# Mutating a minibinder against a DNA alkylation repair protein

The starting design is an 83-residue minibinder against a DNA alkylation repair protein from Anaerolineae, possibly a single domain of it.

Target: MDYSHEFTTFVNDHPTEKSGDGPQQSGSPRIHHGLSNPTMRQFVKDWANAHPELTYEDWIVTMSGLYAGESIDERCLAGFMLGQYGRFRKQVPLATLDAWIGQLEGWREIDTTCQSNFTAKEVLAAWDAWQLFLVDLSQRETIQHRRASLVLLVKPVRDSDDDRLISTALANVERLKHEGDKLITKAISWVLREAIKRHRDAVAAYVAEHESTLPAIAVREFYKKYRTGKK

Starting binder: MFKIPGPEDVKTDDEFFDIMDELHDEKDALIKANGAEVNEDDVDFDPADSNYLDALKNAIEDVQAYWMFVLTGEWDPEFGRRR

In silico complex, binder last:
Amino acid sequence: MDYSHEFTTFVNDHPTEKSGDGPQQSGSPRIHHGLSNPTMRQFVKDWANAHPELTYEDWIVTMSGLYAGESIDERCLAGFMLGQYGRFRKQVPLATLDAWIGQLEGWREIDTTCQSNFTAKEVLAAWDAWQLFLVDLSQRETIQHRRASLVLLVKPVRDSDDDRLISTALANVERLKHEGDKLITKAISWVLREAIKRHRDAVAAYVAEHESTLPAIAVREFYKKYRTGKK
Amino acid sequence: MFKIPGPEDVKTDDEFFDIMDELHDEKDALIKANGAEVNEDDVDFDPADSNYLDALKNAIEDVQAYWMFVLTGEWDPEFGRRR
């Protein structure tokens, strides 16, 4: 059963003052109803409570329907659904995640899927597949896949001291550091800053060696956090 | 008693970095107090601690989204405000 129409109905019935079409500060050309994160999180929570018998098969078809929707808000709801259904998220084939990332545009759509959902534990449990996937994402022609190659590592590098995570993050930074688009330079800054807590020596050595070729904003923001001495 | 900050509390780069560190430190402390080193998936939280964890995670997301807005465009703090 594809339930994505219930989410489409919710989004369409709750327009805000920020409703509109076309390019937004999010960078997406899609319809934007302007729903807040708390409003969307609450709908997902209430919806999940109303569907206690949801199967994986119904969930994954529903997820694909959300990513194929017309709005930014439906993609954000898909990202919150990944958070709500950790037991199903861990079963998603990486090829399916790849296709879902392909449906995203702009930082809001990409980050709602990528920044908070995939844990260090689940990534490391299947590291051989994840490592190949993350490296491949960094080489794609599509900017949403390249940003995802960095943002998917933000939570894992913050939460785990496993050296494989920082090694892959820095390899992806090195491939992407010549790009000028803020979607990439800010993702570089983000993953480098988040590595300070648990990978301090490795990330500091990398930034010091590559300072002249890294994006200036990434170097400036890195040292601002690094010099505070905070984890 | 930790008061969970939100986007409305971030006015400068320094405040952003400090607030993110505080949120992550509190999340890590909650996880450790419940018997795990770093992974919230390793712990069955009681309802009060589960709600507190959710509030911390939501604040981290919303403060980070606000910072992206400051760097790239327009943000309405009411959309990022935790509930």

All structures and binding effects here are computed, not measured.

The binder's helix 1 sets carboxylates against target Lys197, Arg198, Lys224, Lys225 and Lys230, and the acidic loop after it reaches target Lys90, Lys121 and Lys155. Helix 2 forms polar contacts with target Asn37 and Arg41, then rests on target Trp107 and Trp190. Each mutant alters the binder and is compared with the best design so far, initially this one.

## p.Asp25Pro and p.Lys27Asn

The predictions flag p.Asp25Pro with p.Lys27Asn as a large affinity loss. No reliable pose emerges. Asp25 only grazed target Arg158 and Lys197, while Lys27 formed a salt bridge with target Asp159. Proline lacks a backbone NH and may disrupt helix 1, though either mutation could be responsible.

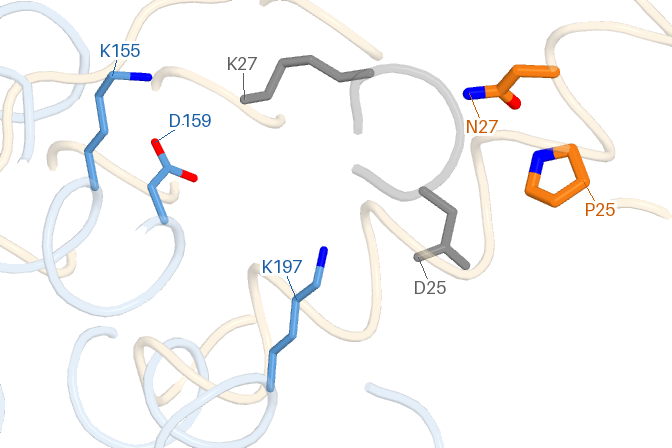
p.Asp25Pro and p.Lys27Asn overlaid on the earlier pose near target Lys155, Asp159 and Lys197, with old side chains gray, new ones orange and target residues blue. Only one of the repeated predictions is pictured each time, with dashes for its possible hydrogen bonds; the text follows the consensus of the predictions, so the two can differ.

## p.Phe16Glu and p.Asn39Asp

Under p.Phe16Glu and p.Asn39Asp, predicted affinity drops sharply. The binder cannot be placed with confidence. Phe16 in helix 1 merely brushed target Arg193, as loop residue Asn39 did target Lys121, so lost contacts explain little.

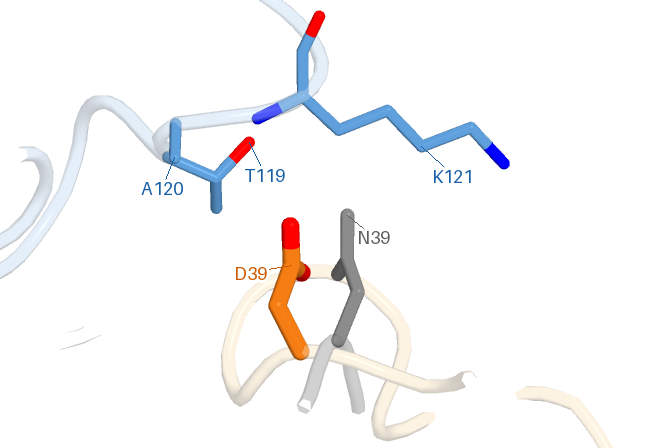
p.Asn39Asp overlaid on the earlier pose beside target Thr119, Ala120 and Lys121.

## p.Gln64Asp and p.Glu74Pro

With p.Gln64Asp and p.Glu74Pro, the complex is expected to be about as stable as before. In helix 2, Asp64 still lies against target Trp190 and adds a hydrogen bond to target Gln115; loop position 74 stays unengaged. The pose shifts, losing salt bridges to target Asp159 and Arg198, which may offset the gain. Neither mutation is kept.

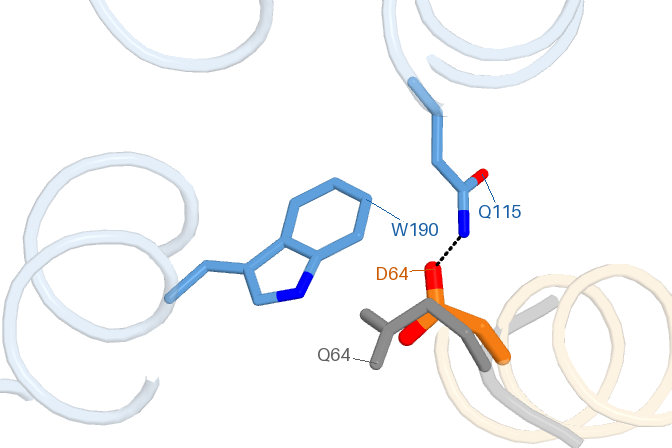
p.Gln64Asp with target Gln115 and Trp190.

## p.Asp14Ala and p.Phe79Tyr

For p.Asp14Ala with p.Phe79Tyr, modelled binding holds steady. Ala14 gives up helix 1's Asp14 salt bridge to target Lys224. In helix 3, where Phe79 had no stable partner, Tyr79 hydrogen-bonds to target Asn37 and contacts target Arg108. These effects may cancel in the shifted pose, and neither mutation is kept.

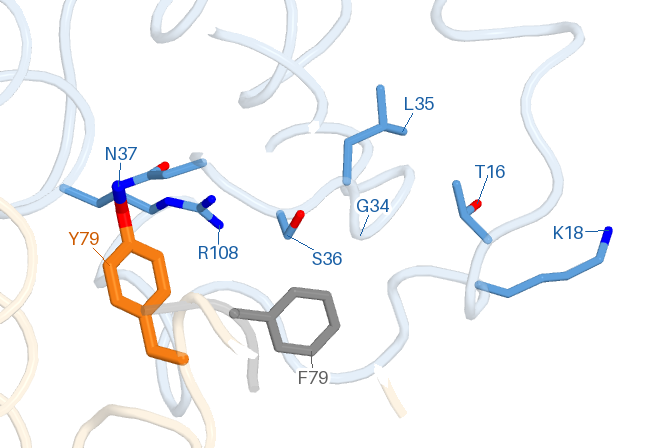
p.Phe79Tyr near target Asn37 and Arg108.

## p.Asp21Tyr and p.Asp42Tyr

Judged against the best design so far, p.Asp21Tyr with p.Asp42Tyr confers much weaker predicted binding. No dependable pose results. Asp21 in helix 1 paired with target Lys225, and loop residue Asp42 with target Lys121. Bulky, neutral tyrosines cannot replace those salt bridges, a plausible cause.

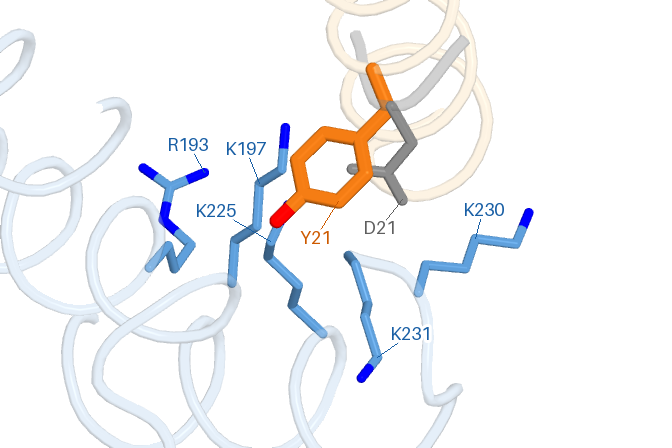
p.Asp21Tyr near target Lys225 and Lys230.

## p.Phe16Asn and p.Asn51Pro

The calculation flags p.Phe16Asn with p.Asn51Pro as an affinity loss. Faint contacts with target Arg193 and Lys45, respectively, disappear. As the pose shifts, binder Asp54 pairs with target Lys45, but binder Asp13 approaches the like-charged target Glu221. Losing a hydrophobic side chain or putting proline in helix 2 may also unsettle the fold.

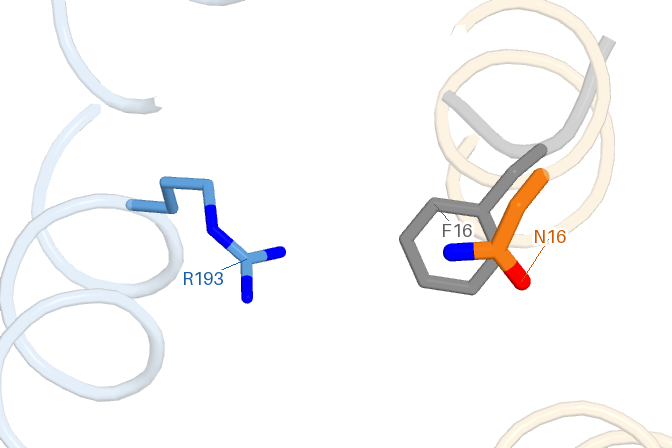
p.Phe16Asn beside target Arg193.

## p.Phe16Glu and p.Glu40Asp

Under p.Phe16Glu and p.Glu40Asp, computed affinity falls steeply. The complex has no trustworthy pose. Loop residue Glu40 paired with target Lys155, and aspartate has less reach. However, every mutant replacing Phe16 has fared worse, suggesting that its ring supports the binder's fold, although it is never changed alone.

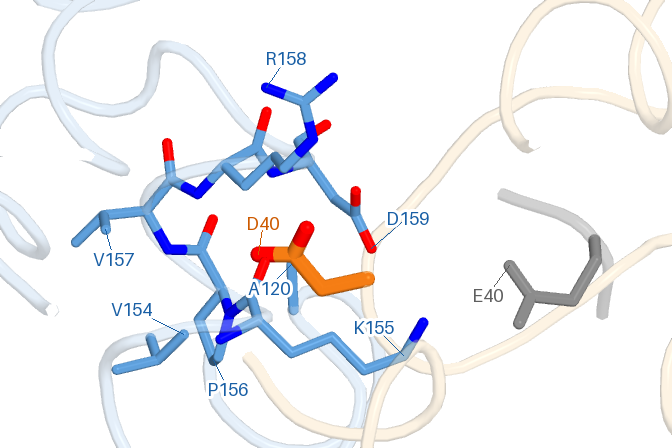
p.Glu40Asp overlaid on the earlier pose near target Lys155 and Asp159.

## p.Asp54Asn and p.Thr72Glu

If the binder acquires p.Asp54Asn and p.Thr72Glu, the complex is predicted to be more stable. Both sit in helix 2. Glu72 retains threonine's contact with target Lys182 and adds a salt bridge to target Lys186, while position 54 has no lasting partner before or after. The new charge pair may help, although the shifted pose loses bridges to target Asp159 and Arg198. Both mutations carry forward.

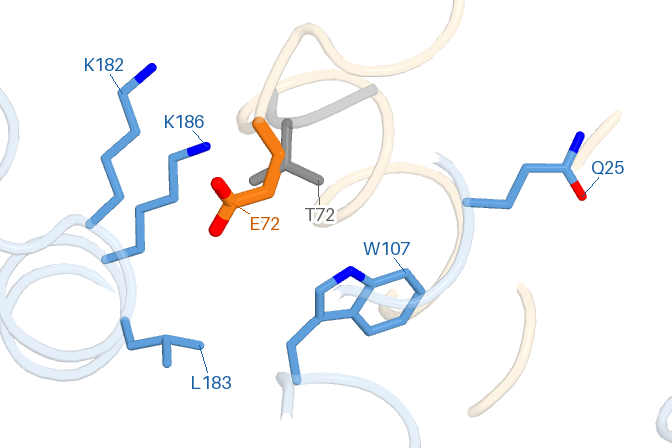
p.Thr72Glu with target Lys182 and Lys186.

## p.Phe17Gln and p.Glu61Tyr

For p.Phe17Gln with p.Glu61Tyr, modelled binding deteriorates. Phe17 in helix 1 lay against target Arg193, Lys224 and Lys225; Gln17 only skims the lysines. In helix 2, Tyr61 finds target Phe80 and Thr112 but forfeits glutamate's salt bridge to target Arg41 and hydrogen bond to target Ser116. The new contacts apparently cannot compensate in the shifted pose.

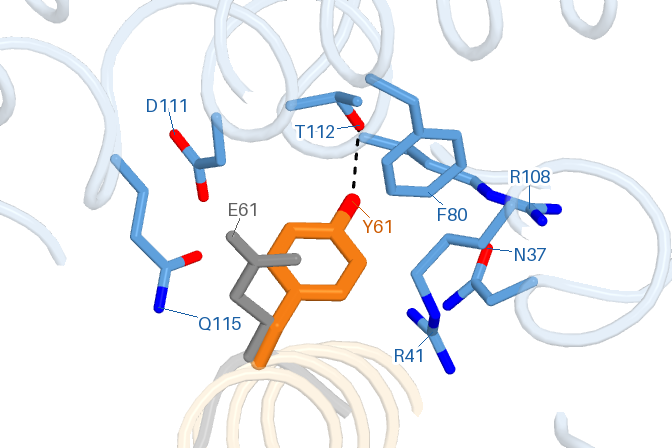
p.Glu61Tyr among target Arg41, Phe80, Thr112 and Gln115.

## p.Met20Gly and p.Asn58Asp

Relative to the best design so far, p.Met20Gly with p.Asn58Asp confers diminished predicted binding. In helix 2, Asp58 turns a hydrogen bond with target Arg41 into a salt bridge. Position 20 has no steady target contact either way, but flexible glycine may loosen helix 1, where Asp18 loses its bridge to target Lys230.

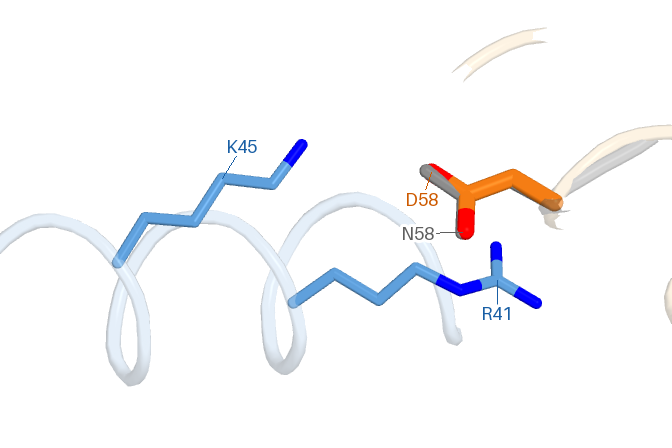
p.Asn58Asp with target Arg41 and Lys45.

## p.Gln64Met and p.Phe69Leu

The predictions flag p.Gln64Met with p.Phe69Leu as a major affinity loss. The binder finds no convincing pose. In helix 2, Gln64 rested on target Trp190, and Phe69 on target Gln25 and Trp107. Aspartate was tolerated at 64, so losing polarity there, or the aromatic ring at 69, could be responsible.

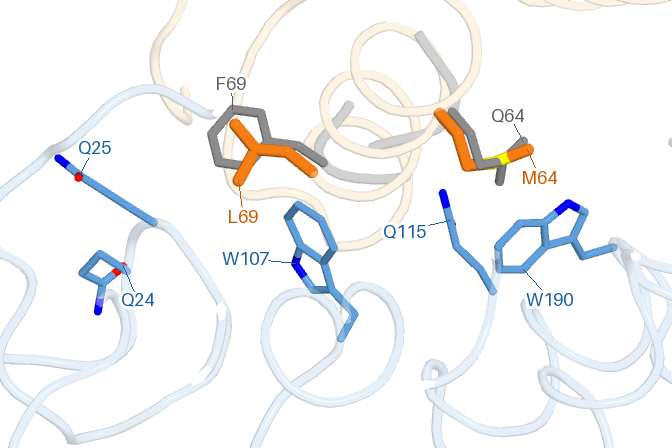
p.Gln64Met and p.Phe69Leu near target Gln25, Trp107 and Trp190.

## p.Arg81Asp and p.Arg83Phe

Under p.Arg81Asp and p.Arg83Phe, predicted affinity goes up. Neither C-terminal arginine held a target contact, nor does Asp81, but Phe83 settles against target Trp107. The pose shifts, bringing binder Trp67 onto target Arg193 while binder Met68 leaves Trp107. Aromatic packing and less positive charge facing a basic surface may both help. Both mutations carry forward.

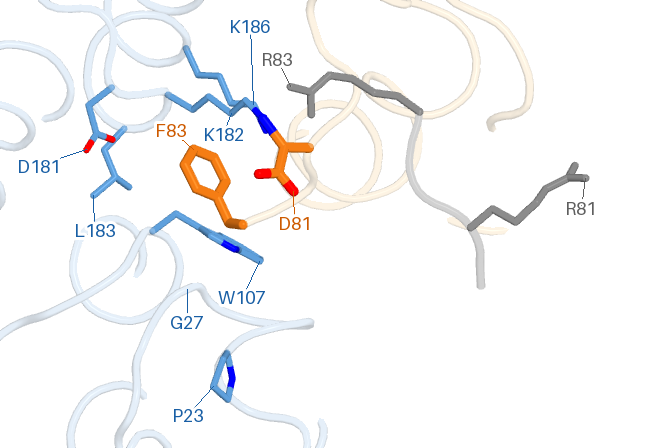
p.Arg81Asp and p.Arg83Phe near target Trp107 and Lys186, with the old binder overlaid on the new pose.

## p.Asp18Asn and p.Glu78Gln

With p.Asp18Asn and p.Glu78Gln, the complex is expected to be less stable. Helix 1's salt bridge from Asp18 to target Lys230 becomes a hydrogen bond. In helix 3, the previously unengaged position 78 now just grazes target Ser19. Both mutations remove negative charge, probably reducing attraction to this basic site.

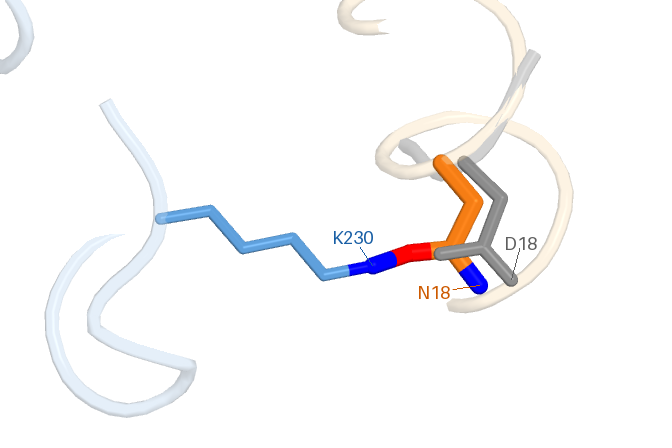
p.Asp18Asn beside target Lys230.

## p.Asn39Asp and p.Glu78Asp

For p.Asn39Asp with p.Glu78Asp, computed binding is essentially unchanged. Asp39 lies against target Lys121 as asparagine did, without forming a salt bridge, and position 78 remains unengaged. This tolerance points toward p.Phe16Glu as the cause of the earlier loss involving Asp39, though the background differs. Neither mutation is kept.

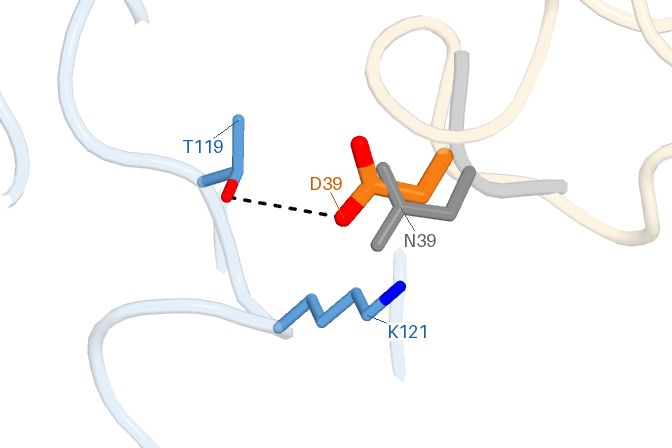
p.Asn39Asp with target Thr119 and Lys121.

## p.Glu40Asp and p.Arg82Phe

Judged against the best design so far, p.Glu40Asp with p.Arg82Phe confers improved predicted binding. Asp40 trades target Lys155 for Lys121 and escapes the like-charged target Asp159, while binder Asn39 gains backbone hydrogen bonds to target Ala120 and Lys121. In helix 3, where Arg82 was unengaged, Phe82 nestles against target His32, Gly34 and Arg108 and bonds backbone-to-backbone with target Asn37. Either site could drive the gain, and both mutations carry forward.

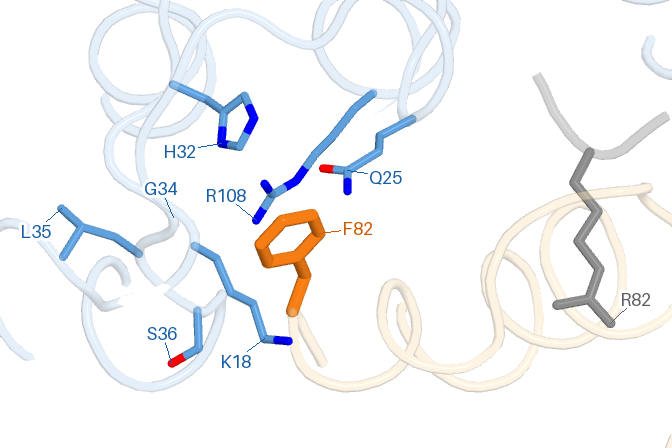
p.Arg82Phe near target His32, Gly34 and Arg108, with the old binder overlaid on the new pose.

## p.Asp40Gly and p.Asp62Tyr

The calculation flags p.Asp40Gly with p.Asp62Tyr as an affinity loss. Gly40 surrenders the salt bridge to target Lys121. In helix 2, Tyr62 loses aspartate's hydrogen bond to target Asn37 and bridge to target Arg41. New contacts elsewhere with target Arg41 and Lys45 seem insufficient to replace these carboxylates.

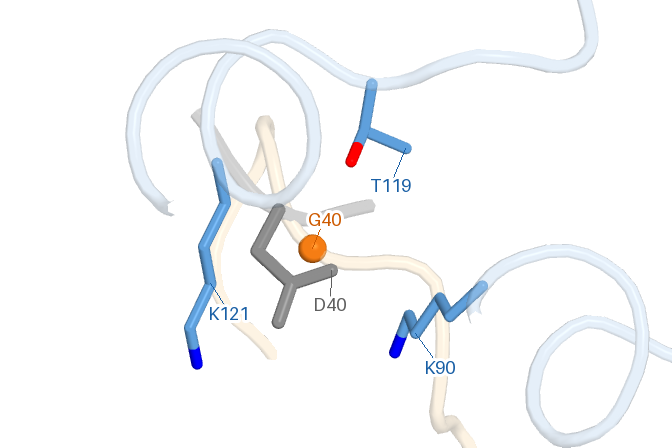
p.Asp40Gly near target Lys90, Thr119 and Lys121.

## What this target wants from a binder

The best design overall carries p.Glu40Asp, p.Asp54Asn, p.Thr72Glu, p.Arg81Asp, p.Arg82Phe and p.Arg83Phe. It is predicted to bind far better than the start, with a confidently modelled interface.

Final binder: MFKIPGPEDVKTDDEFFDIMDELHDEKDALIKANGAEVNDDDVDFDPADSNYLNALKNAIEDVQAYWMFVLEGEWDPEFGDFF

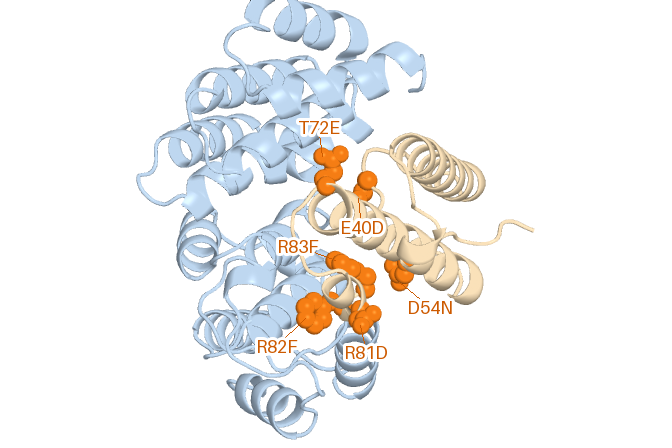
The final complex, with the target pale blue, the binder pale orange and side chains that differ from the start as orange spheres.

Because mutations came in pairs, individual roles are inferred. The predictions favor carboxylates facing the target's basic residues: binder Asp18 at Lys230, Asp21 at Arg158 and Lys225, Asp40 at Lys121, Asp42 at Arg89 and Lys90, and Glu61 and Asp62 at Arg41. Binder Asp81 also ends up paired with target Lys18. The case for binder Glu72 is less certain, since it finishes near target Glu221 without its bridge to Lys186.

They also favor aromatic rings: binder Phe17 against target Lys224 and Lys225, Phe69 and Phe83 against target Trp107, and Phe82 beside target His32 and Arg108. Binder position 64, on target Trp190, appears to suit a polar side chain.

The predictions argue against replacing binder Phe16 with polar residues, putting proline or glycine within helices 1 and 2, and exchanging salt-bridging carboxylates for tyrosine. They favor keeping the helices and acidic contacts intact while giving the C-terminus aromatic side chains in place of unengaged arginines.